The target is an mRNA interferase from Treponema, a member of a family of bacterial toxins that cleave RNA. The site considered here is built largely from loops, bordered by strands and helices, and mixes hydrophobic side chains with polar and charged ones.

Target sequence: MTRGEIWLVDFGVPSGSEAGYRRPAVVIQNNDFNKSNISTCIVVPLTSNMILSEYTPNVIVPKSDSGLSKDSVVVIPLVTTVNKFALIEKMSVMPKSYMKKISAGIIKVLELKEGM

The starting design is a 67-residue minibinder with two helices and an N-terminal loop.

Starting sequence: DLENDNLSDDEDAEVALGIAYGKLRRILRRLKKATGKATRKELIRQARVVIRFIREFKRMNRRKAAQ

Predicted starting complex, target first:
Amino acid sequence: MTRGEIWLVDFGVPSGSEAGYRRPAVVIQNNDFNKSNISTCIVVPLTSNMILSEYTPNVIVPKSDSGLSKDSVVVIPLVTTVNKFALIEKMSVMPKSYMKKISAGIIKVLELKEGM
Amino acid sequence: DLENDNLSDDEDAEVALGIAYGKLRRILRRLKKATGKATRKELIRQARVVIRFIREFKRMNRRKAAQ
């Protein structure tokens, strides 16, 4: 997989007992790590629940741009690490313009700016 | 590309909350094991981001349900 790809990802279950939550997610992990032996991947889940578009800095991606069946919201606070085996199926590729918005949102959520 | 078409808004919200609670649980496990002050401070900050999201998402869902 490469940064910017949208994959169906198994996020597991809250109890950790069975496979449960399968959702589209965008790969944000740097490609140098994607090419390496590291067993993990950093992703951000997508949802079709448009109420989450009201939570800044989430990113709205229309279906015409994502290539998915529904309009989606990239849920920035839920950026997380998964095992590469959790990536089930490549679904599409996120356009670069949206990847820039997603990156900016992650920077804001993680407070990566100096002197915040 | 049709796997998500069968989820209701309530089911999709439950999945998003489940992912958020899973993330929070993992942060709290690392915090329990952490001994360095800087590491603990960073983990607390990460937990606060997730907790704020969970609280706000629940508020948004209650508002929608009350319509």
């Amino acid at each position: 997989m490469t940064r910017g790809e949208i994959w169906l990802v198994d996020f597991g279950v809250p109890s950790g007992s069975e496979a449960g939550y399968r959702r589209p997610a965008v790969v944000i992990q740097n490609n140098d790590f994607n090419k390496s032996n590291i067993s993990t991947c950093i992703v951000v889940p997508l949802t079709s629940n448009m109420i989450l578009s009201e939570y800044t800095p989430n990113v709205i991606v229309p279906k015409s741009d994502s290539g998915l069946s529904k309009d989606s919201v990239v849920v920035i606070p839920l950026v997380t690490t998964v095992n590469k085996f959790a990536l089930i199926e490549k679904m599409s590729v996120m356009p670069k313009s949206y990847m820039k918005k997603i990156s900016a949102g992650i920077i804001k959520v993680l407070e990566l700016k100096e002197g915040m | 590309d049709l796997e998500n078409d069968n989820l209701s808004d309530d089911e999709d919200a439950e999945v998003a909350l489940g992912i958020a609670y899973g993330k929070l649980r993992r942060i709290l496990r690392r915090l329990k094991k952490a001994t360095g002050k800087a590491t603990r401070k960073e983990l607390i900050r990460q937990a606060r981001v997730v907790i704020r999201f969970i609280r706000e998402f629940k508020r948004m869902n209650r508002r929608k349900a009350a319509q």

All structures and effects on binding described here are computed predictions, not measurements. Each variant is made from the running best and compared with it, and only improvements are carried forward.

## Variant 1: L7→H

In summary, L7→H is predicted to be neutral. Binder L7, in the N-terminal loop, rests against target R23, whereas histidine only grazes target K70. Binder D12 also loses hydrogen bonds to target T47 and N49, perhaps offset by new packing of binder I19 against target P45.

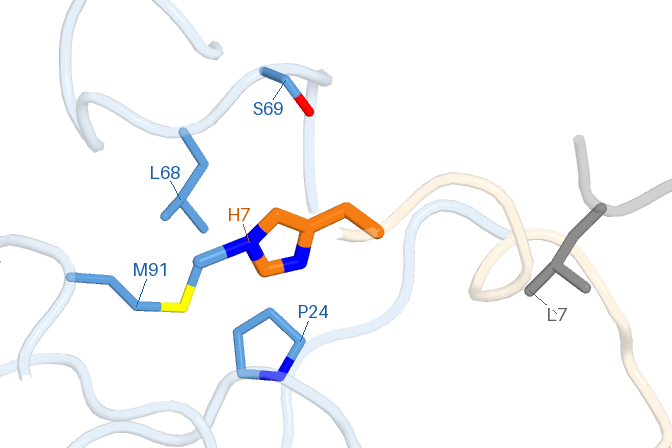
L7→H near target P24, L68, S69 and M91, with the old side chain gray, the new one orange and target residues blue. Only one of the repeated predictions is pictured each time, with dashes for its possible hydrogen bonds; some don't hold up in repeat predictions, and the text doesn't count them.

## Variant 2: I19→V/E56→L

I19→V/E56→L is predicted to weaken binding greatly. In the running best, I19 on the first helix contacts target F11 and L78, and E56 on the second lies against target Y55. The variant cannot be placed reliably. Valine may underfill a hydrophobic patch, but neither mutation is isolated.

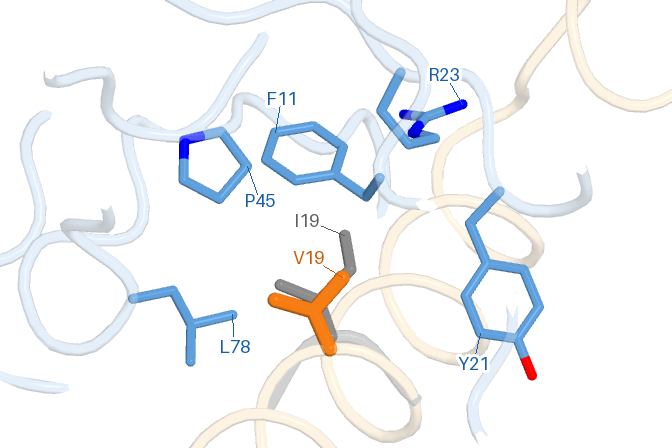
I19→V laid onto the earlier pose, among target F11, Y21, P45 and L78.

## Variant 3: D1→S/N61→L

Within the binder, D1→S/N61→L greatly increases predicted affinity. Position 1 remains at the fringe, near target M91. On the second helix, N61 only brushes target N49 and I51, while leucine settles against I51, and binder I19 gains target P45. Added hydrophobic contact is a plausible cause, although the two mutations cannot be separated. Both enter the running best.

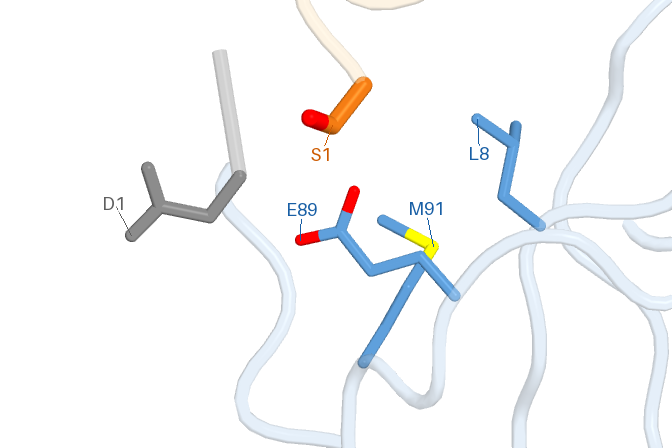
D1→S beside target L8, E89 and M91.

## Variant 4: V15→K/I19→L

For V15→K/I19→L, the computed verdict is a large impairment. These first-helix neighbours cover one surface, V15 meeting target Y21 and R23, and I19 meeting target F11, Y21, P45 and L78. No dependable pose emerges for the variant. A lysine beside target R23 could suffer charge repulsion.

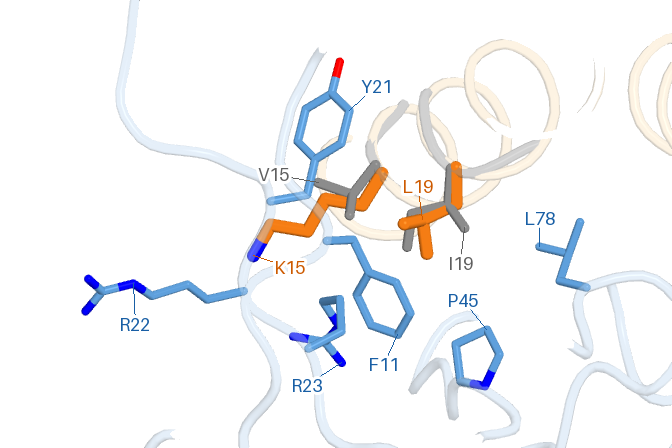
V15→K/I19→L laid onto the earlier pose, with target F11, Y21, R23, P45 and L78.

## Variant 5: N4→E/F53→M

The N4→E/F53→M variant, modelled with the target, appears to be a much weaker binder. Binder N4 is peripheral, but F53 on the second helix nestles among target L52, Y55, V75, P77 and L78. Flexible methionine may be a poor substitute for a broad ring in this pocket, though the variant's placement is uncertain and N4→E could contribute.

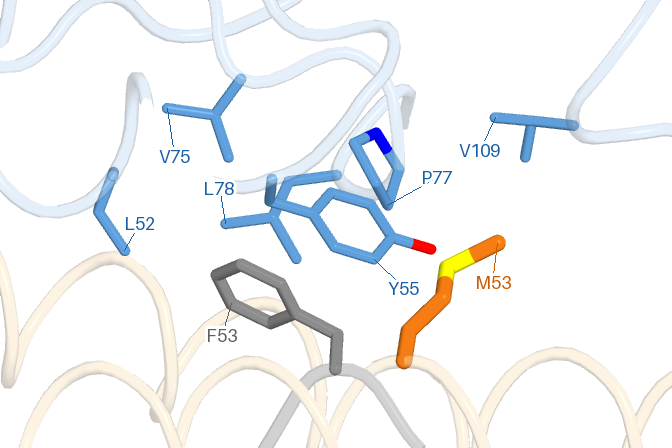
F53→M among target L52, Y55, V75, P77 and L78.

## Variant 6: L7→R/R25→M

Per the model, binding after L7→R/R25→M moves downward. Binder L7 leans on target R23, and binder R25, on the first helix, on target P14. Neither replacement holds a lasting contact, and binder D12 loses hydrogen bonds to target T47 and S48. Any of these losses may matter.

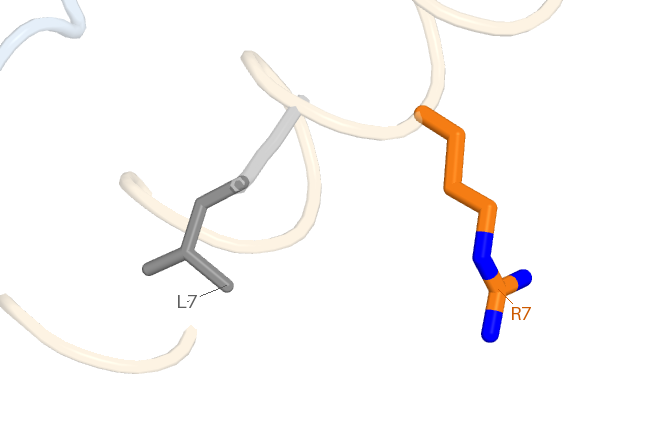
L7→R, with no target residue near enough to be drawn.

## Variant 7: I19→Y/R45→I

The prediction for I19→Y/R45→I is a large setback. Binder I19 fits against target F11, Y21, P45 and L78, while R45, on the second helix, merely skims target M116. Tyrosine may be too bulky or polar for that patch, but with two mutations and no trustworthy pose this remains an inference.

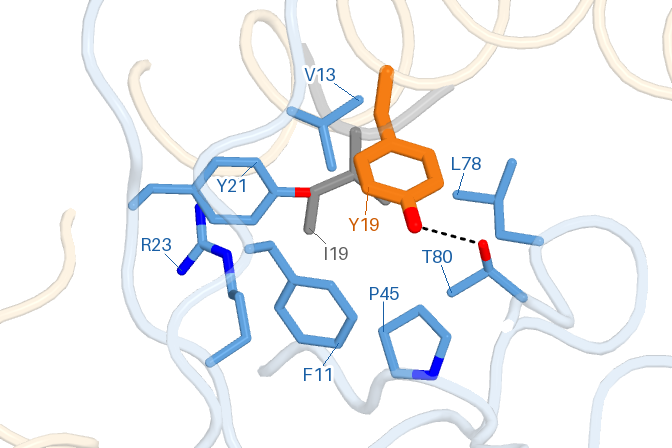
I19→Y among target F11, Y21, P45 and L78.

## Variant 8: A13→Q/V49→L

A13→Q/V49→L is expected to weaken binding sharply. On the first helix, position 13 stays in marginal contact with target N49. On the second, leucine meets target L110 where valine met target V109. Hydrogen bonds even appear elsewhere, to target S69, K70 and L110, so the contacts do not explain the decline.

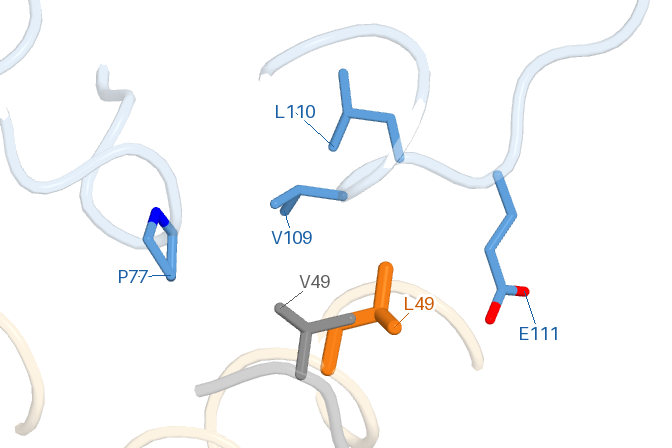
V49→L near target P77, V109, L110 and E111.

## Variant 9: E3→Y/R45→K

The E3→Y/R45→K change increases the binder's predicted affinity. In the N-terminal loop, E3 has no stable partner, whereas tyrosine lies against target L8, R23, P24 and M91 and hydrogen-bonds to R23. Binder K45 forms a salt bridge with target E111, replacing arginine's glancing contact with target M116. The ring's coverage of a largely nonpolar surface, the new charge pair, or both could be responsible. Both mutations are carried forward.

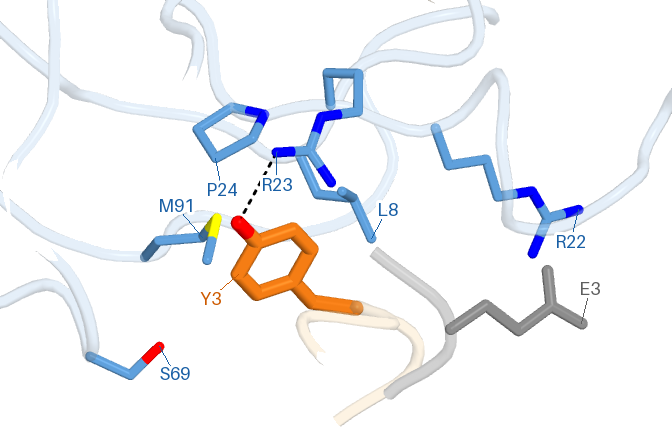
E3→Y beside target L8, R23, P24 and M91.

## Variant 10: D12→E

Against this target, D12→E is a predicted improvement. On the first helix, either acid forms a salt bridge with target R23 and hydrogen bonds with target T47 and S48. Glutamate gives up bonds to the backbone of target S48 and N49, so added contacts are not the explanation. Its extra methylene may let the carboxylate reach its partners with better geometry. E12 joins the running best.

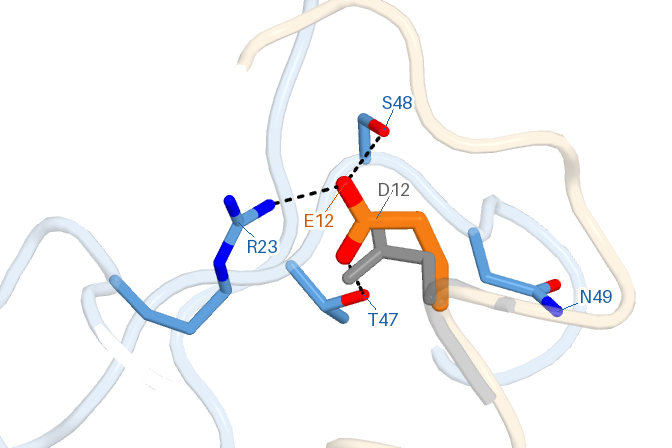
D12→E with target R23, T47, S48 and N49.

## Variant 11: V49→I/E56→I

Modelled in complex, V49→I/E56→I seems no different as a binder. Binder I49 keeps target V109 and trades target P77 for L110, while binder I56 rests on target Y55 as glutamate did. The contact at position 56 apparently needs no charge. Neither mutation is kept.

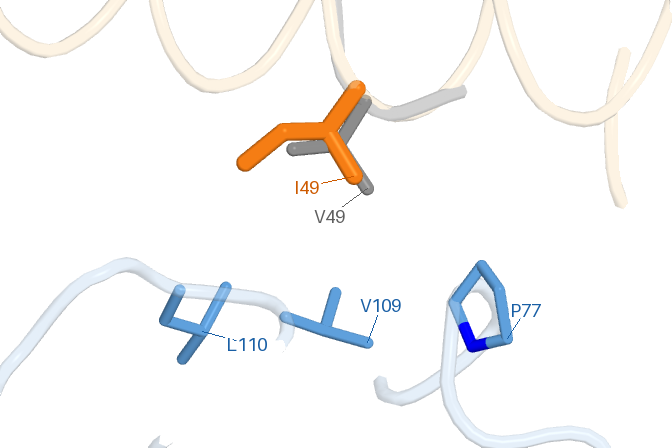
V49→I near target P77, V109 and L110.

## Variant 12: M60→W

Computed binding after M60→W falls far below that of the running best. Late in the second helix, both side chains contact target I51, E54 and Y55. The unchanged partners offer no explanation, but the rigid indole may fit this surface less well than slender, adaptable methionine.

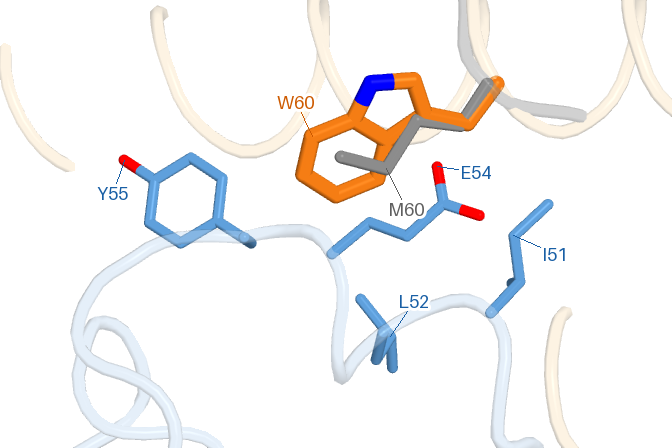
M60→W against target I51, L52, E54 and Y55.

## Variant 13: R25→L/F53→Y

R25→L/F53→Y amounts to a predicted setback. Binder L25 lets go of target P14. Binder Y53 retains phenylalanine's partners but brings a hydroxyl into a mostly nonpolar pocket, where shedding water may be costly. Binder V49 also loses target P77 and V109, although binder A20 gains target L78. Either mutation could be at fault.

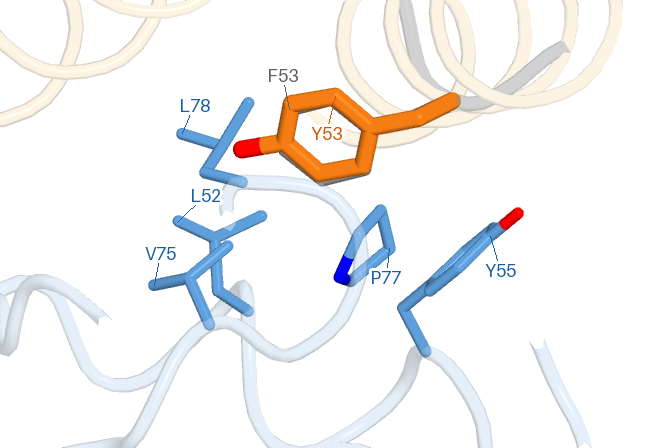
F53→Y among target L52, Y55, V75, P77 and L78.

## Variant 14: E12→V/R25→K

E12→V/R25→K greatly weakens predicted binding. Valine cannot reproduce the salt bridge from binder E12 to target R23, or its hydrogen bonds to target T47 and S48. That loss is a likely cause, but the variant has no reliable pose, and it also alters the residue facing target P14.

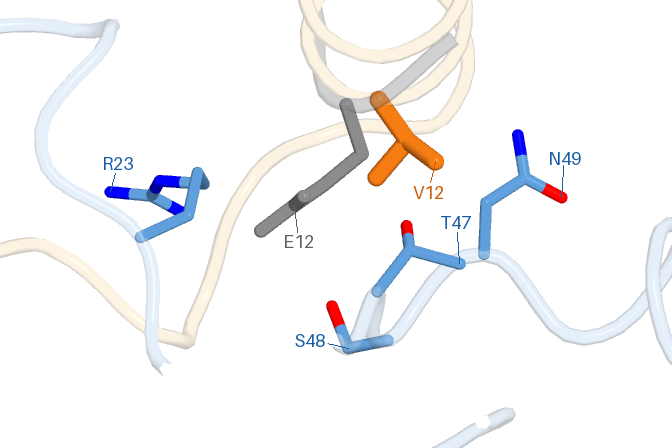
E12→V laid onto the earlier pose, with target R23, T47, S48 and N49.

## Variant 15: L2→K/F57→D

Within the binder, L2→K/F57→D greatly decreases expected affinity. Position 2 makes only faint contacts before and after. On the second helix, F57 covers target L52, which aspartate scarcely reaches. Binder M60 loses target E54 and Y55, and binder K64 loses target I51, suggesting that a charge facing this hydrophobic surface loosens the end of the helix.

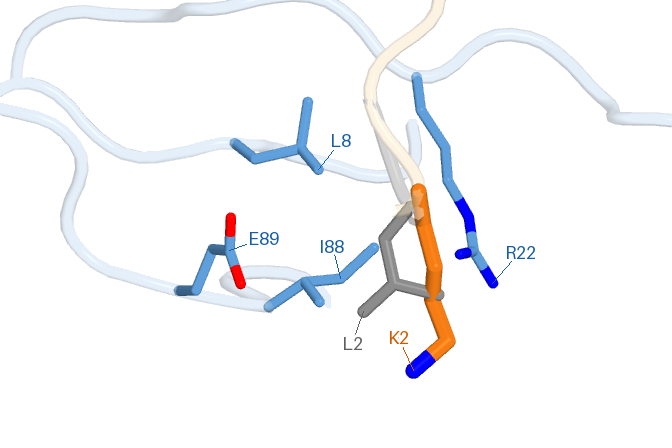
L2→K near target L8, R22, I88 and E89.

## Variant 16: L2→Q/K45→H

On the target, L2→Q/K45→H is computed to be a probable wash. Both original side chains touch the target only lightly in the running best. Binder Q2 hydrogen-bonds to target R22, and binder H45 bonds to the backbone of target L110 and contacts target E111, while binder V49 loses target P77. Polar bonds at the rim may do little more than replace bonds to water.

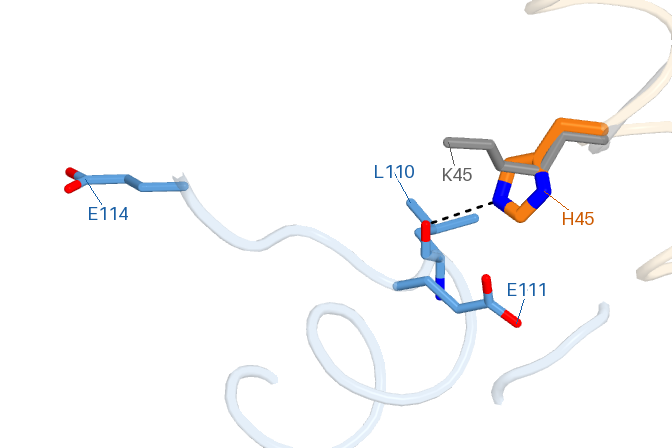
K45→H beside target L110, E111 and E114.

## Variant 17: N6→A/K45→Q

The modelled N6→A/K45→Q variant appears to bind about as well as the running best. Binder position 6 grazes target K70 with either side chain, and Q45, like lysine, only brushes target E111. A positive charge at position 45 thus seems dispensable.

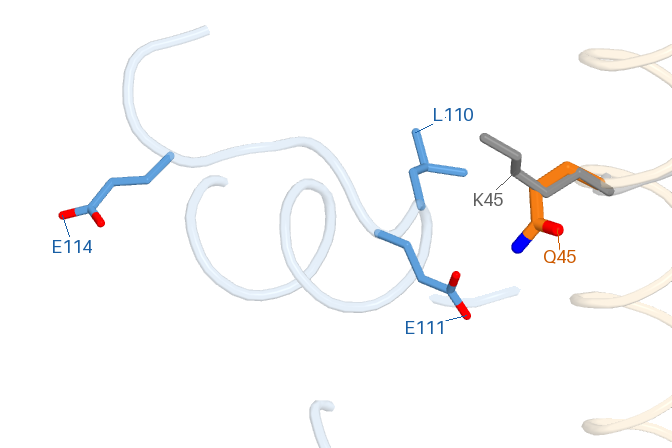
K45→Q beside target L110, E111 and E114.

## Variant 18: I19→L

Per the model, binding after I19→L moves neither up nor down. Leucine keeps target F11, Y21 and P45 but loses target L78, and binder V49 loses target P77. Tolerance of this equal-sized side chain points to V15→K as the likelier problem in variant 4, although the backgrounds differ.

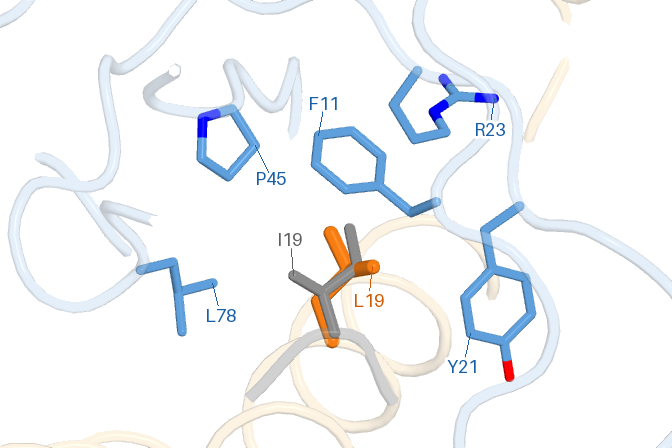
I19→L among target F11, Y21, P45 and L78.

## The final design and what the target favors

The best design overall is variant 10, which carries D1→S/E3→Y/D12→E/R45→K/N61→L. Its interface is modelled with confidence, and it is predicted to bind far better than the start.

Final sequence: SLYNDNLSDDEEAEVALGIAYGKLRRILRRLKKATGKATRKELIKQARVVIRFIREFKRMLRRKAAQ

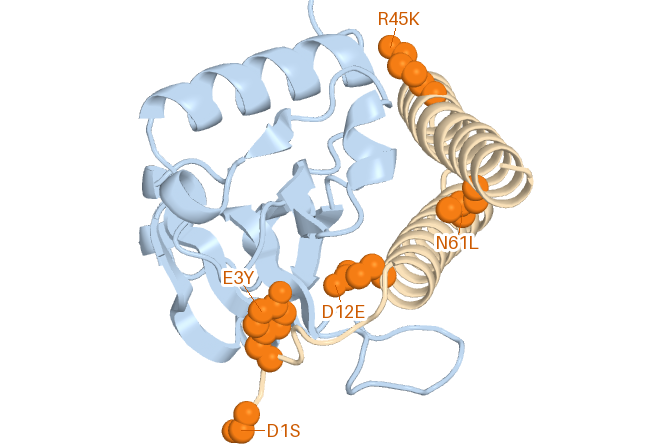
The final complex, with the target pale blue, the binder pale orange and the side chains that differ from the start as orange spheres.

The predictions favor an acid at binder position 12, glutamate over aspartate, to engage target R23, T47 and S48. Further along the first helix, they favor a small nonpolar residue at 15 and isoleucine or leucine at 19, facing target F11, Y21 and P45. Binder K23 and R26 add hydrogen bonds to target P77, V79 and T80, but are never varied.

On the second helix, the preferred surface is hydrophobic: valine or isoleucine at 49, phenylalanine at 53 and 57, and methionine at 60. Leucine at 61 and tyrosine at loop position 3 each accompany a predicted gain, and every replacement of binder R25 accompanies a loss, though always alongside another mutation. Binder positions 2, 6, 45 and 56 appear more permissive.

The clearest thing to avoid is tryptophan at 60. Paired mutations also argue, less directly, against removing the acid at 12, placing a charge at 15 or 57, changing the size of residue 19, using leucine at 49, or replacing F53 with methionine or tyrosine.